# Review of a computed minibinder against a restriction endonuclease

The surface in question is a mixed patch on a restriction endonuclease. The strand residues K15 to K18 run along one side, with Q20 just beyond them. R61, L62 and F63 lie in a helix that ends near G64, Y81 and K82 sit close by, and F182 and Y183 come from a late helix. The patch is therefore largely greasy and aromatic, with lysines around it.

Target sequence: MMILTHAIPDIVDYKKFKIQEKLKNEVWHFVNQHNIGNRFEFNGTKEQQFVGLIGEIMVKRLFGLDHKFKNGFDGGFDLVYKGLKIDVKTMGRNVDVKDYFVNNFVAHQSKFDCDIYIFCSLNKRKNELTVCGYLSKKELLKLAILHKKGDKRNRTNGTSFIMKTDNYEIENKKLKNIENLFYYLPKI

The binder is a 68-residue minibinder. Its second helix lay across most of the patch, its third helix covered F63, G64, Y81 and K82, and F24, in the loop before helix 2, rested on Q20.

Starting binder sequence: MKSKKIAYLLIKWLLKQLDESNIFPDIRRVLRRAVRRLGREFKSGKLSPEETIEIALEINKIHKANKN

Here is the predicted structure of the unmutated complex.
Amino acid sequence: MMILTHAIPDIVDYKKFKIQEKLKNEVWHFVNQHNIGNRFEFNGTKEQQFVGLIGEIMVKRLFGLDHKFKNGFDGGFDLVYKGLKIDVKTMGRNVDVKDYFVNNFVAHQSKFDCDIYIFCSLNKRKNELTVCGYLSKKELLKLAILHKKGDKRNRTNGTSFIMKTDNYEIENKKLKNIENLFYYLPKI
Amino acid sequence: MKSKKIAYLLIKWLLKQLDESNIFPDIRRVLRRAVRRLGREFKSGKLSPEETIEIALEINKIHKANKN
């Protein structure tokens, strides 16, 4: 039998992970037990904190790393892999991702000490996390679109809004496959 | 034993370990695809035997951390 003669599809599909109820309960317990409304200006809602922690934990599992629940700021990155400081950005959604979906984050966060961004999407309706891909910080700053505070933006429903902060935006289709980090470390 | 033979045997062994272990199916799927890609890049010459062994051992480390 010649199993090796089959063309293996290019793994263009994102890596999807089911979120176990035990994990959801643990993360919600932590978020609810710890009021992260510390003295810093903005910490996000409890829902945003939940989504972010789910993404961080699942990416750590993908790299074989343990997660420790802790309060406070810890240096602007979530994990270290092969000496690279990695920050995980997760967006909550109610649908599966598309190549044209946009990841964004406040541009001020690019001042934090990290080497690589990993972008994830949590489908809250399916309890599925998708790892969409990565870029090094250098690549992100080169490829992302910067929308400045004060810029007028249009929503898909035809309404508009004014940017309240500088944000970087990057489409999923411009991200690199996450498994490349097993093989080749990007130059930082 | 030569590094090329070691790399080949390690890849075969790791695929078997992934198929037989008790890990989340989603993690198995990702790791198995990574090992199969590793095999292709080794056979094509993109990776030296030494590089292949190093990456295979790293994938096995991730596998062991995800067991049980």

Every structure and every outcome below was computed, not measured, so statements about binding are predictions and not laboratory results. Each candidate was compared with the baseline, meaning the best design up to that point.

1. The first candidate carried I55W and I62L, both in helix 3. It came out far behind the baseline in the prediction and was not carried forward. In the baseline, the binder's I55 touched the target's Y183, while I62 sat against F63, G64 and F182. With both substitutions the model no longer settled on a confident placement, so no new contacts can be read. The much larger tryptophan may have been hard to fit beside Y183, but the pair leaves the two effects unseparated.

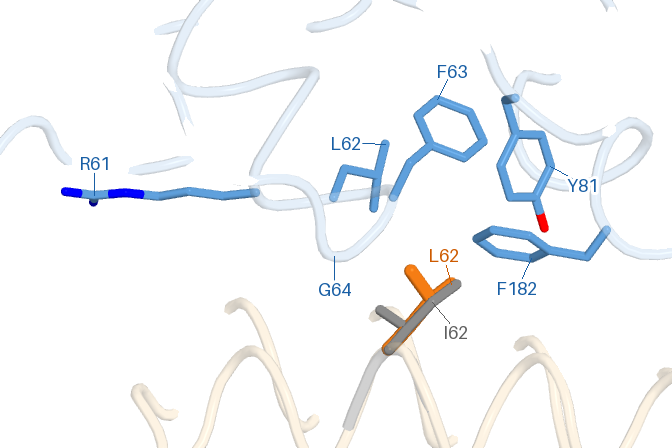
Close-up of I62L laid onto the earlier design's pose, with the old side chain gray, the new one orange and target residues including F63, G64 and F182 blue. Throughout, dashed lines are the polar contacts of just the one model drawn; only those that persist from model to model count as bonds in the text.

2. The next candidate combined R33F and L38Y, both in helix 2. The modelled interface deteriorated badly, and the baseline stayed as it was. R33 had formed a salt bridge with the target's D13 while lying close to the like-charged K15, and L38 had rested on Y183. Neither new aromatic residue could be placed with confidence. One possible reason is that the contact with Y183 depended on leucine's particular size and shape, though the R33F change may equally have contributed.

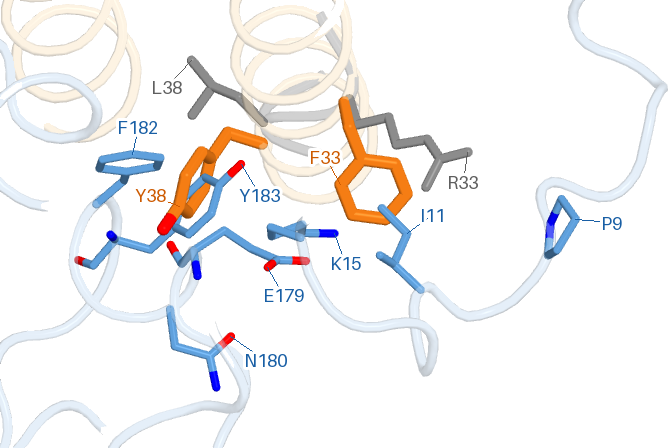
Close-up of R33F and L38Y laid onto the earlier design's pose, with target residues including K15, E179 and Y183.

3. Here the substitutions were F24M, in the loop before helix 2, and L38I, within that helix. The prediction put this candidate far behind, and the baseline was kept. F24 had covered the target's Q20, and L38 had again been the contact to Y183. Both replacements are nonpolar, yet the binder lost its confident placement. Methionine lacks phenylalanine's flat aromatic ring, which may have mattered at Q20, but L38I could also account for the loss.

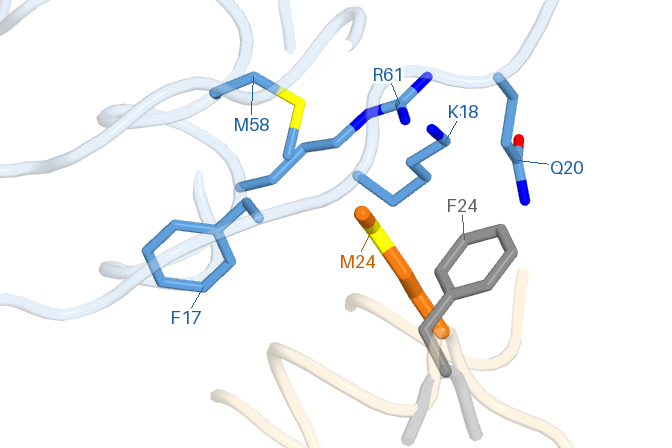
Close-up of F24M, with target residues including F17, K18 and Q20.

4. This candidate paired R33K in helix 2 with I62R in helix 3. It came out far behind, and neither substitution was retained. R33K preserved the positive charge that had faced D13 and K15. I62R was the more drastic change, replacing a nonpolar side chain that touched F63, G64 and F182 with a long, charged one. Again no confident placement emerged. A likely reason is that a charge was poorly suited to those greasy target neighbors, although the candidate does not isolate I62R.

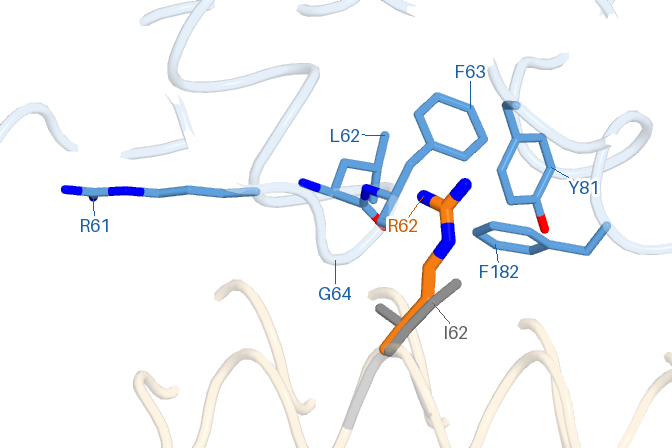
Close-up of I62R laid onto the earlier design's pose, with target residues including F63, G64 and F182.

5. Two more helix 2 positions changed together, through V30S and A34L. The modelled interface became far worse, so the baseline was unchanged. V30 had nestled among the target's K15, F17 and L62. A34 had touched F182, and its backbone had made a hydrogen bond to Y183. Confidence in the placement disappeared with the pair. Serine is smaller and more polar than valine, which may have weakened the nonpolar contact with F17 and L62; the bulkier leucine at 34 remains an alternative explanation.

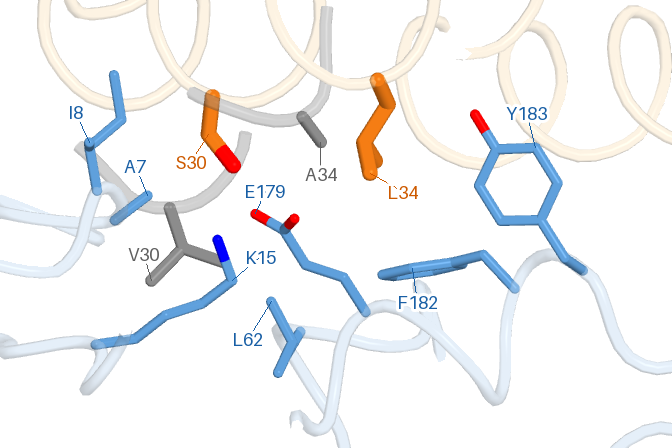
Close-up of A34L and V30S, with target residues including K15, L62, F182 and Y183.

6. The substitutions here were L31Y in helix 2 and E58D in helix 3. The candidate came out far ahead in the prediction, and both were carried forward into a new baseline. L31 had made no steady contact with the target. Y31 reached L62 and F182 and formed hydrogen bonds to the backbone of R61 and L62. At 58, the glutamate's hydrogen bond to Y81 disappeared, while the aspartate made a salt bridge with K82; nearby, the binder's I62 gained contact with Y81. Tyrosine plausibly suited this spot because it is both aromatic and able to hydrogen-bond, but the gain belongs to the pair.

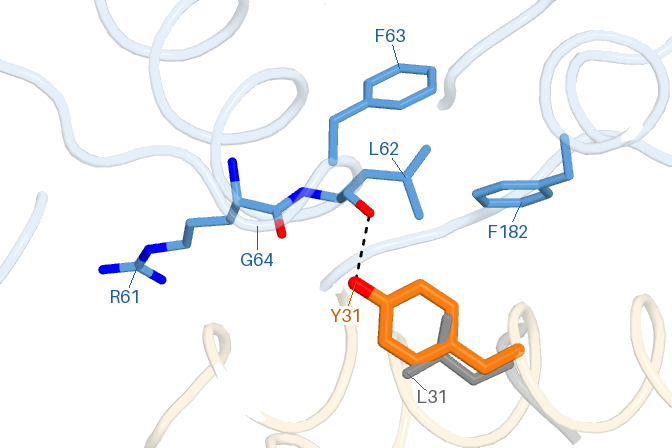
Close-up of L31Y, with target residues including R61, L62 and F182.

7. Against that new baseline, R33K was combined with D58V. The prediction placed the candidate far behind, and the baseline held. K33 kept both the salt bridge with D13 and the like charge near K15. V58 still touched K82 but could no longer form a salt bridge with it. Elsewhere, the binder's R37 lost its salt bridge with E179 and E41 its hydrogen bond to Y184, despite new contacts from V30 to F182 and from E54 to L185. Losing the charge pairing at K82 is a reasonable partial explanation, since valine is uncharged.

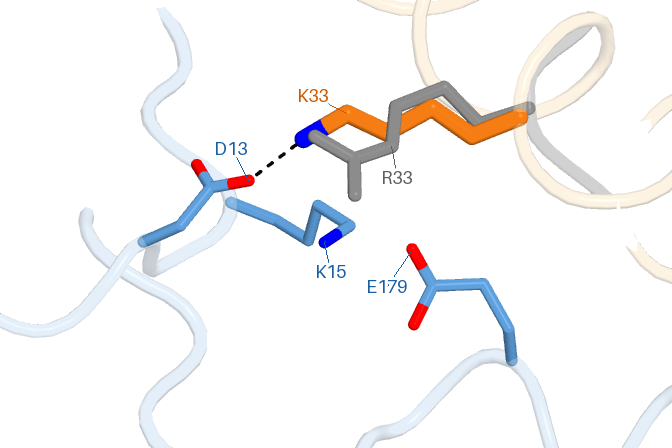
Close-up of R33K, with target residues D13, K15 and E179.

8. K5E, in helix 1, was tried with R33S, in helix 2. The modelled interface improved, and both substitutions joined the baseline. Position 5 had no steady target contact before or after. At 33, the arginine's salt bridge with D13 was gone, along with its like charge near K15, and the new serine formed a hydrogen bond to E179. That small, polar side chain may have suited E179 well, but a contribution from K5E cannot be ruled out.

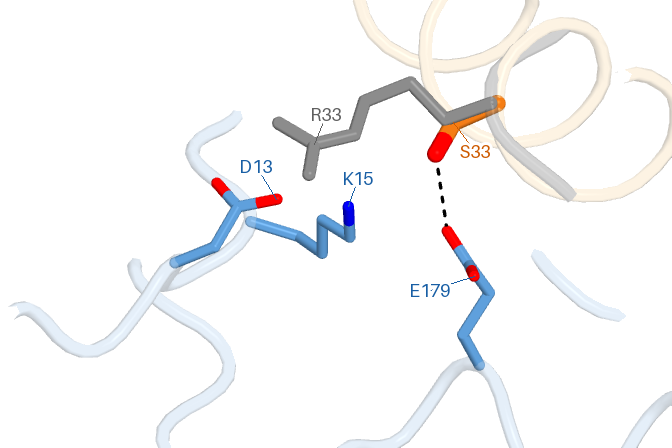
Close-up of R33S, with target residues D13, K15 and E179.

9. This candidate altered two previously changed positions, with Y31R in helix 2 and D58L in helix 3. It came out far behind, leaving the baseline intact. Y31 had supplied hydrogen bonds to the backbone of R61 and L62 as well as contact with L62 and F182, while D58 had paired with K82. The model gave no confident placement for the new pair. Leucine cannot offer K82 an opposite charge, which may be part of the reason, but the loss of tyrosine's aromatic ring is bound up in the same result.

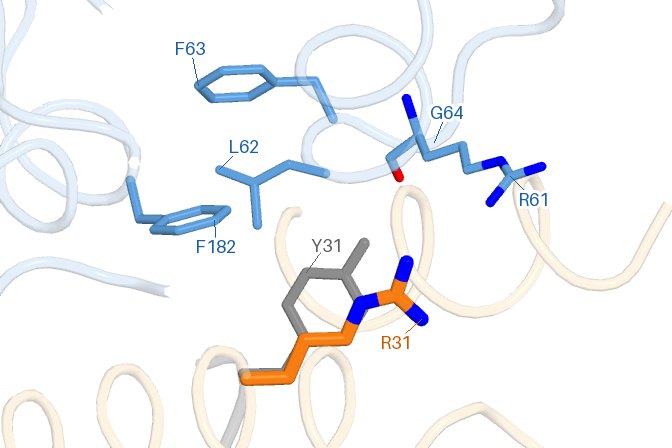
Close-up of Y31R laid onto the earlier design's pose, with target residues including R61, L62 and F182.

10. A single substitution came next: E51Q, in helix 3. It came out ahead in the prediction and was carried forward. E51 had made no steady contact with the target, whereas Q51 lay against L185. The binder's E54 and I55 also gained contact with L185, and V30 gained contact with F182. Because nothing else was changed, the improvement can be assigned to this substitution. Removing a negative charge probably made the position more compatible with nonpolar L185.

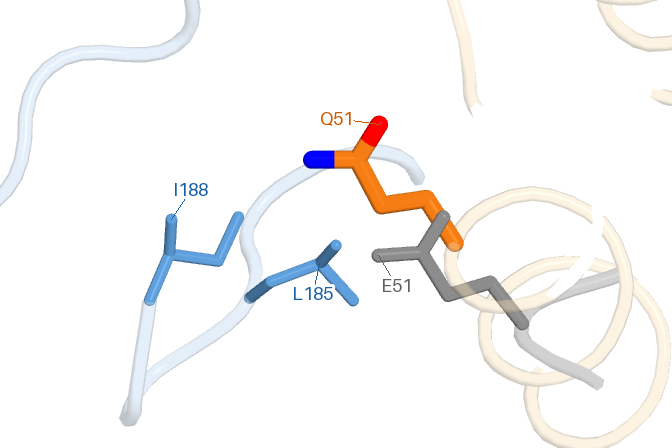
Close-up of E51Q, with target residues L185 and I188.

11. With Q51 now in the baseline, S33W and Q51M were introduced together. The modelled interface deteriorated, and neither change was kept. W33 touched E179 but did not keep the serine's hydrogen bond to it. M51 remained against L185, much as Q51 had. The lost polar link to E179 is a plausible reason for the setback, though the effect of M51 was not tested separately.

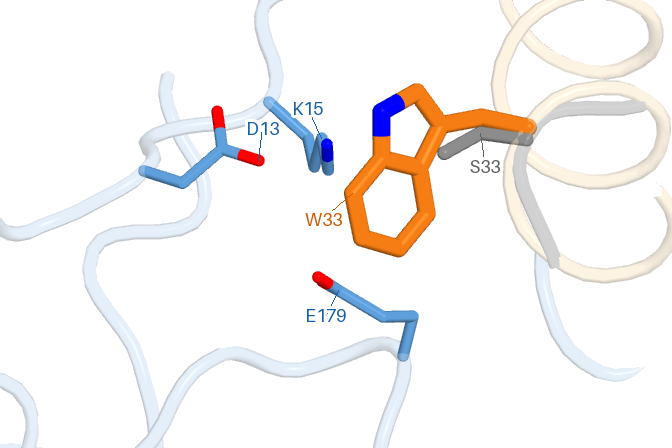
Close-up of S33W, with target residues D13, K15 and E179.

12. Two neighboring parts of helix 2 were altered by S33Y and R37L. This candidate was far behind in the prediction, and the baseline remained in place. Y33 touched E179 without the earlier hydrogen bond. R37 had contacted I8 and Y183 and formed a salt bridge with E179; L37 kept only the contact with Y183. Together, the substitutions removed both polar links to the target's negatively charged E179, which probably contributed to the large loss. Their individual shares are unknown.

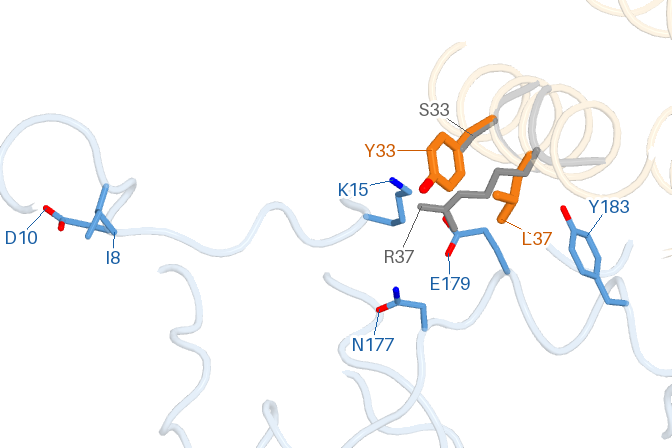
Close-up of R37L and S33Y, with target residues including I8, E179 and Y183.

13. R40F, in helix 2, was paired with I59L, in helix 3. The prediction was essentially level with the baseline, so the substitutions were not carried forward. Position 40 had no steady target contact with either residue. I59 had only grazed F182, while L59 made a fuller contact. That extra nonpolar contact brought no clear predicted benefit, and the contacts do not show whether R40F offset it.

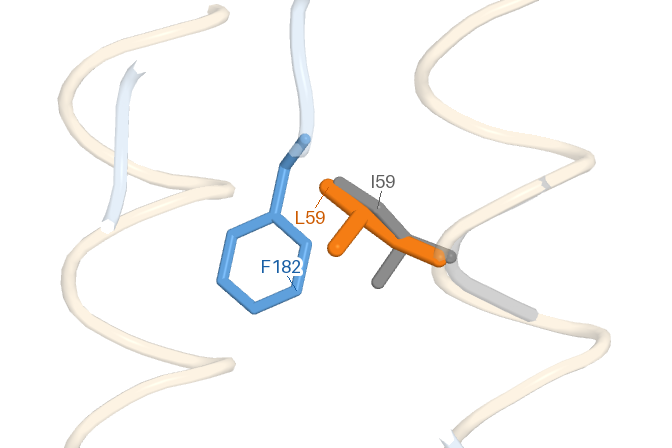
Close-up of I59L, with the target residue F182.

14. S33A and Q51R formed the next combination. It came out far behind, and the baseline was retained. A33 made only slight contact with K15 and E179, without the serine's hydrogen bond. R51 stayed against L185 and added a hydrogen bond to the backbone of Y183. However, V30 lost its contact with F182, and I55 lost its contact with L185. Alanine's inability to replace the polar link to E179 offers a partial explanation, but Q51R may also have been costly.

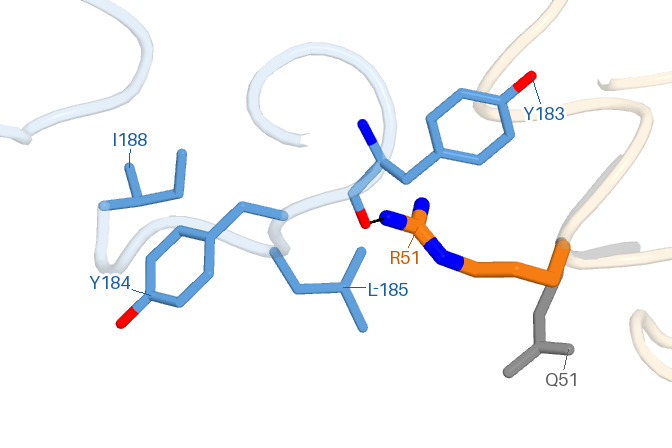
Close-up of Q51R, with target residues including Y183 and L185.

15. I62K, in helix 3, was tested alone. The modelled interface deteriorated greatly, so I62 stayed. The isoleucine had sat against F63, Y81 and F182. The lysine kept those contacts and even added a hydrogen bond to Y81, yet the binder's Y31 lost contact with F182, Q51 with L185, and D58 its close contact with K82. Placing a positive charge among largely aromatic neighbors probably cost more than the new hydrogen bond returned.

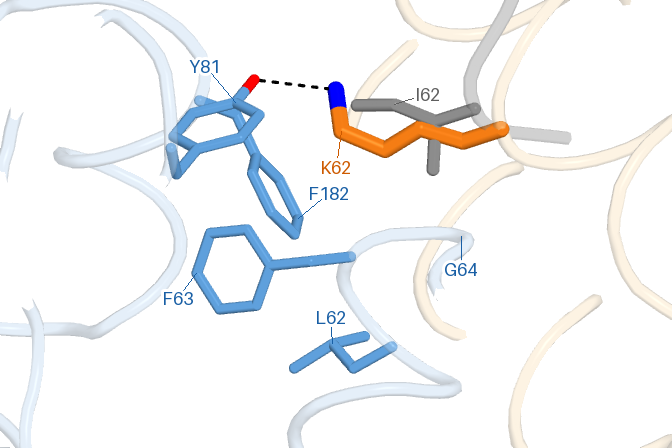
Close-up of I62K, with target residues including F63, Y81 and F182.

16. Near the binder's C-terminus, K67L replaced a charged loop residue with a nonpolar one. The predicted result was about the same, and the baseline did not change. Neither side chain made a steady contact with the target, which is consistent with the lack of a clear effect.

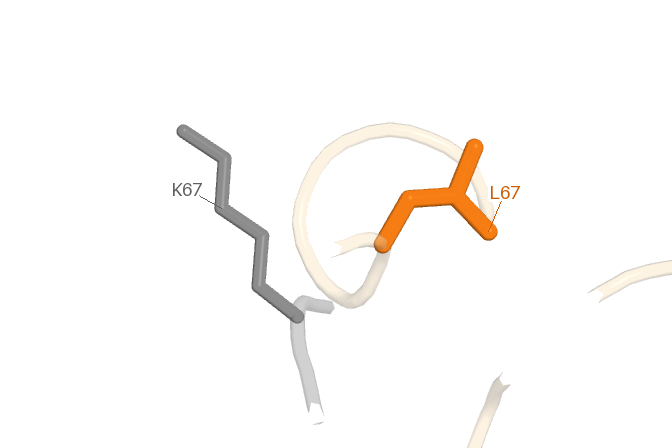
Close-up of K67L, with no target residue close enough to be drawn.

17. K64E reversed a charge in helix 3. It came out behind in the prediction and was not adopted. Neither the lysine nor the glutamate made a steady target contact, so the contacts do not explain the decline.

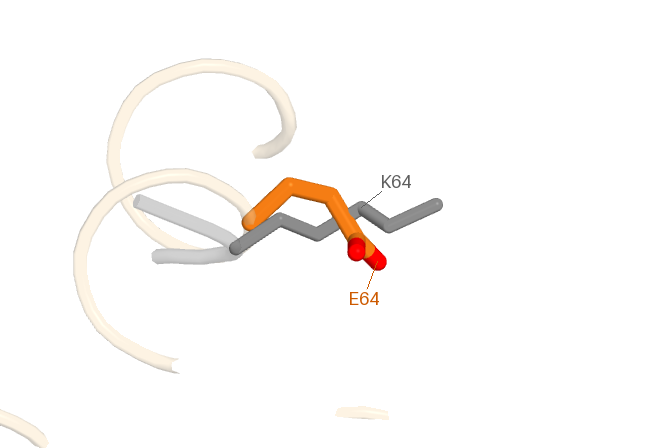
Close-up of K64E, with no target residue close enough to be drawn.

The best design overall was the baseline reached with E51Q, which also carried L31Y, E58D, K5E and R33S. It was predicted to be far better than the starting binder, with a confidently modelled interface.

Final binder sequence: MKSKEIAYLLIKWLLKQLDESNIFPDIRRVYRSAVRRLGREFKSGKLSPEQTIEIALDINKIHKANKN

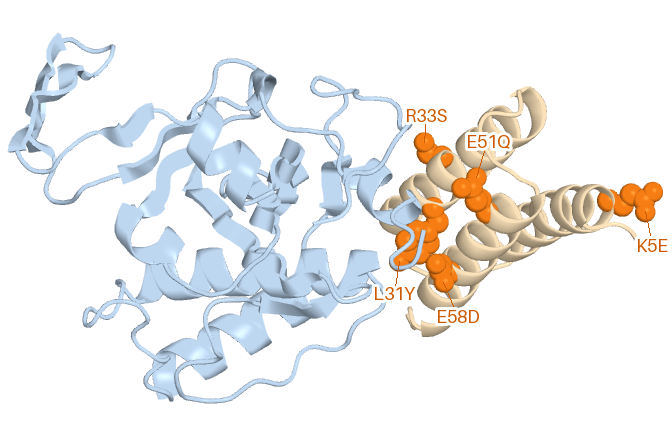
The whole final complex, with the target pale blue, the binder pale orange and the side chains that differ from the start shown as orange spheres.

For this target, the predictions favor a helix 2 that combines nonpolar contacts with a few well-placed polar ones. Y31 served L62, F182 and the backbone of R61 and L62, although its arrival coincided with E58D. At 33, a small residue able to hydrogen-bond to E179 looked best: lysine, tryptophan, tyrosine and alanine all appeared in candidates that fell behind, but always with a partner substitution. R37 is worth keeping for its salt bridge with E179, and V30 and L38 for their nonpolar contacts, with the same caution about paired changes.

In helix 3, the clearest lessons are at 51 and 62. Glutamine at 51 improved the prediction on its own beside L185, while methionine and arginine there appeared only in weaker pairs. Position 62 favored isoleucine against F63, Y81 and F182; lysine alone was strongly unfavorable, and arginine and leucine also fell behind in combinations. An acidic residue at 58 suits K82, whereas the valine and leucine pairs did poorly.

The predictions therefore advise against a positive charge at 62, a nonpolar residue at 58, and the loss of polar links to E179. Positions without target contact still deserve care, as K64E showed. D26 and R29, whose side chains hydrogen-bond to the backbone of K18 and K16, were never varied; keeping them is a sensible default, not a tested conclusion.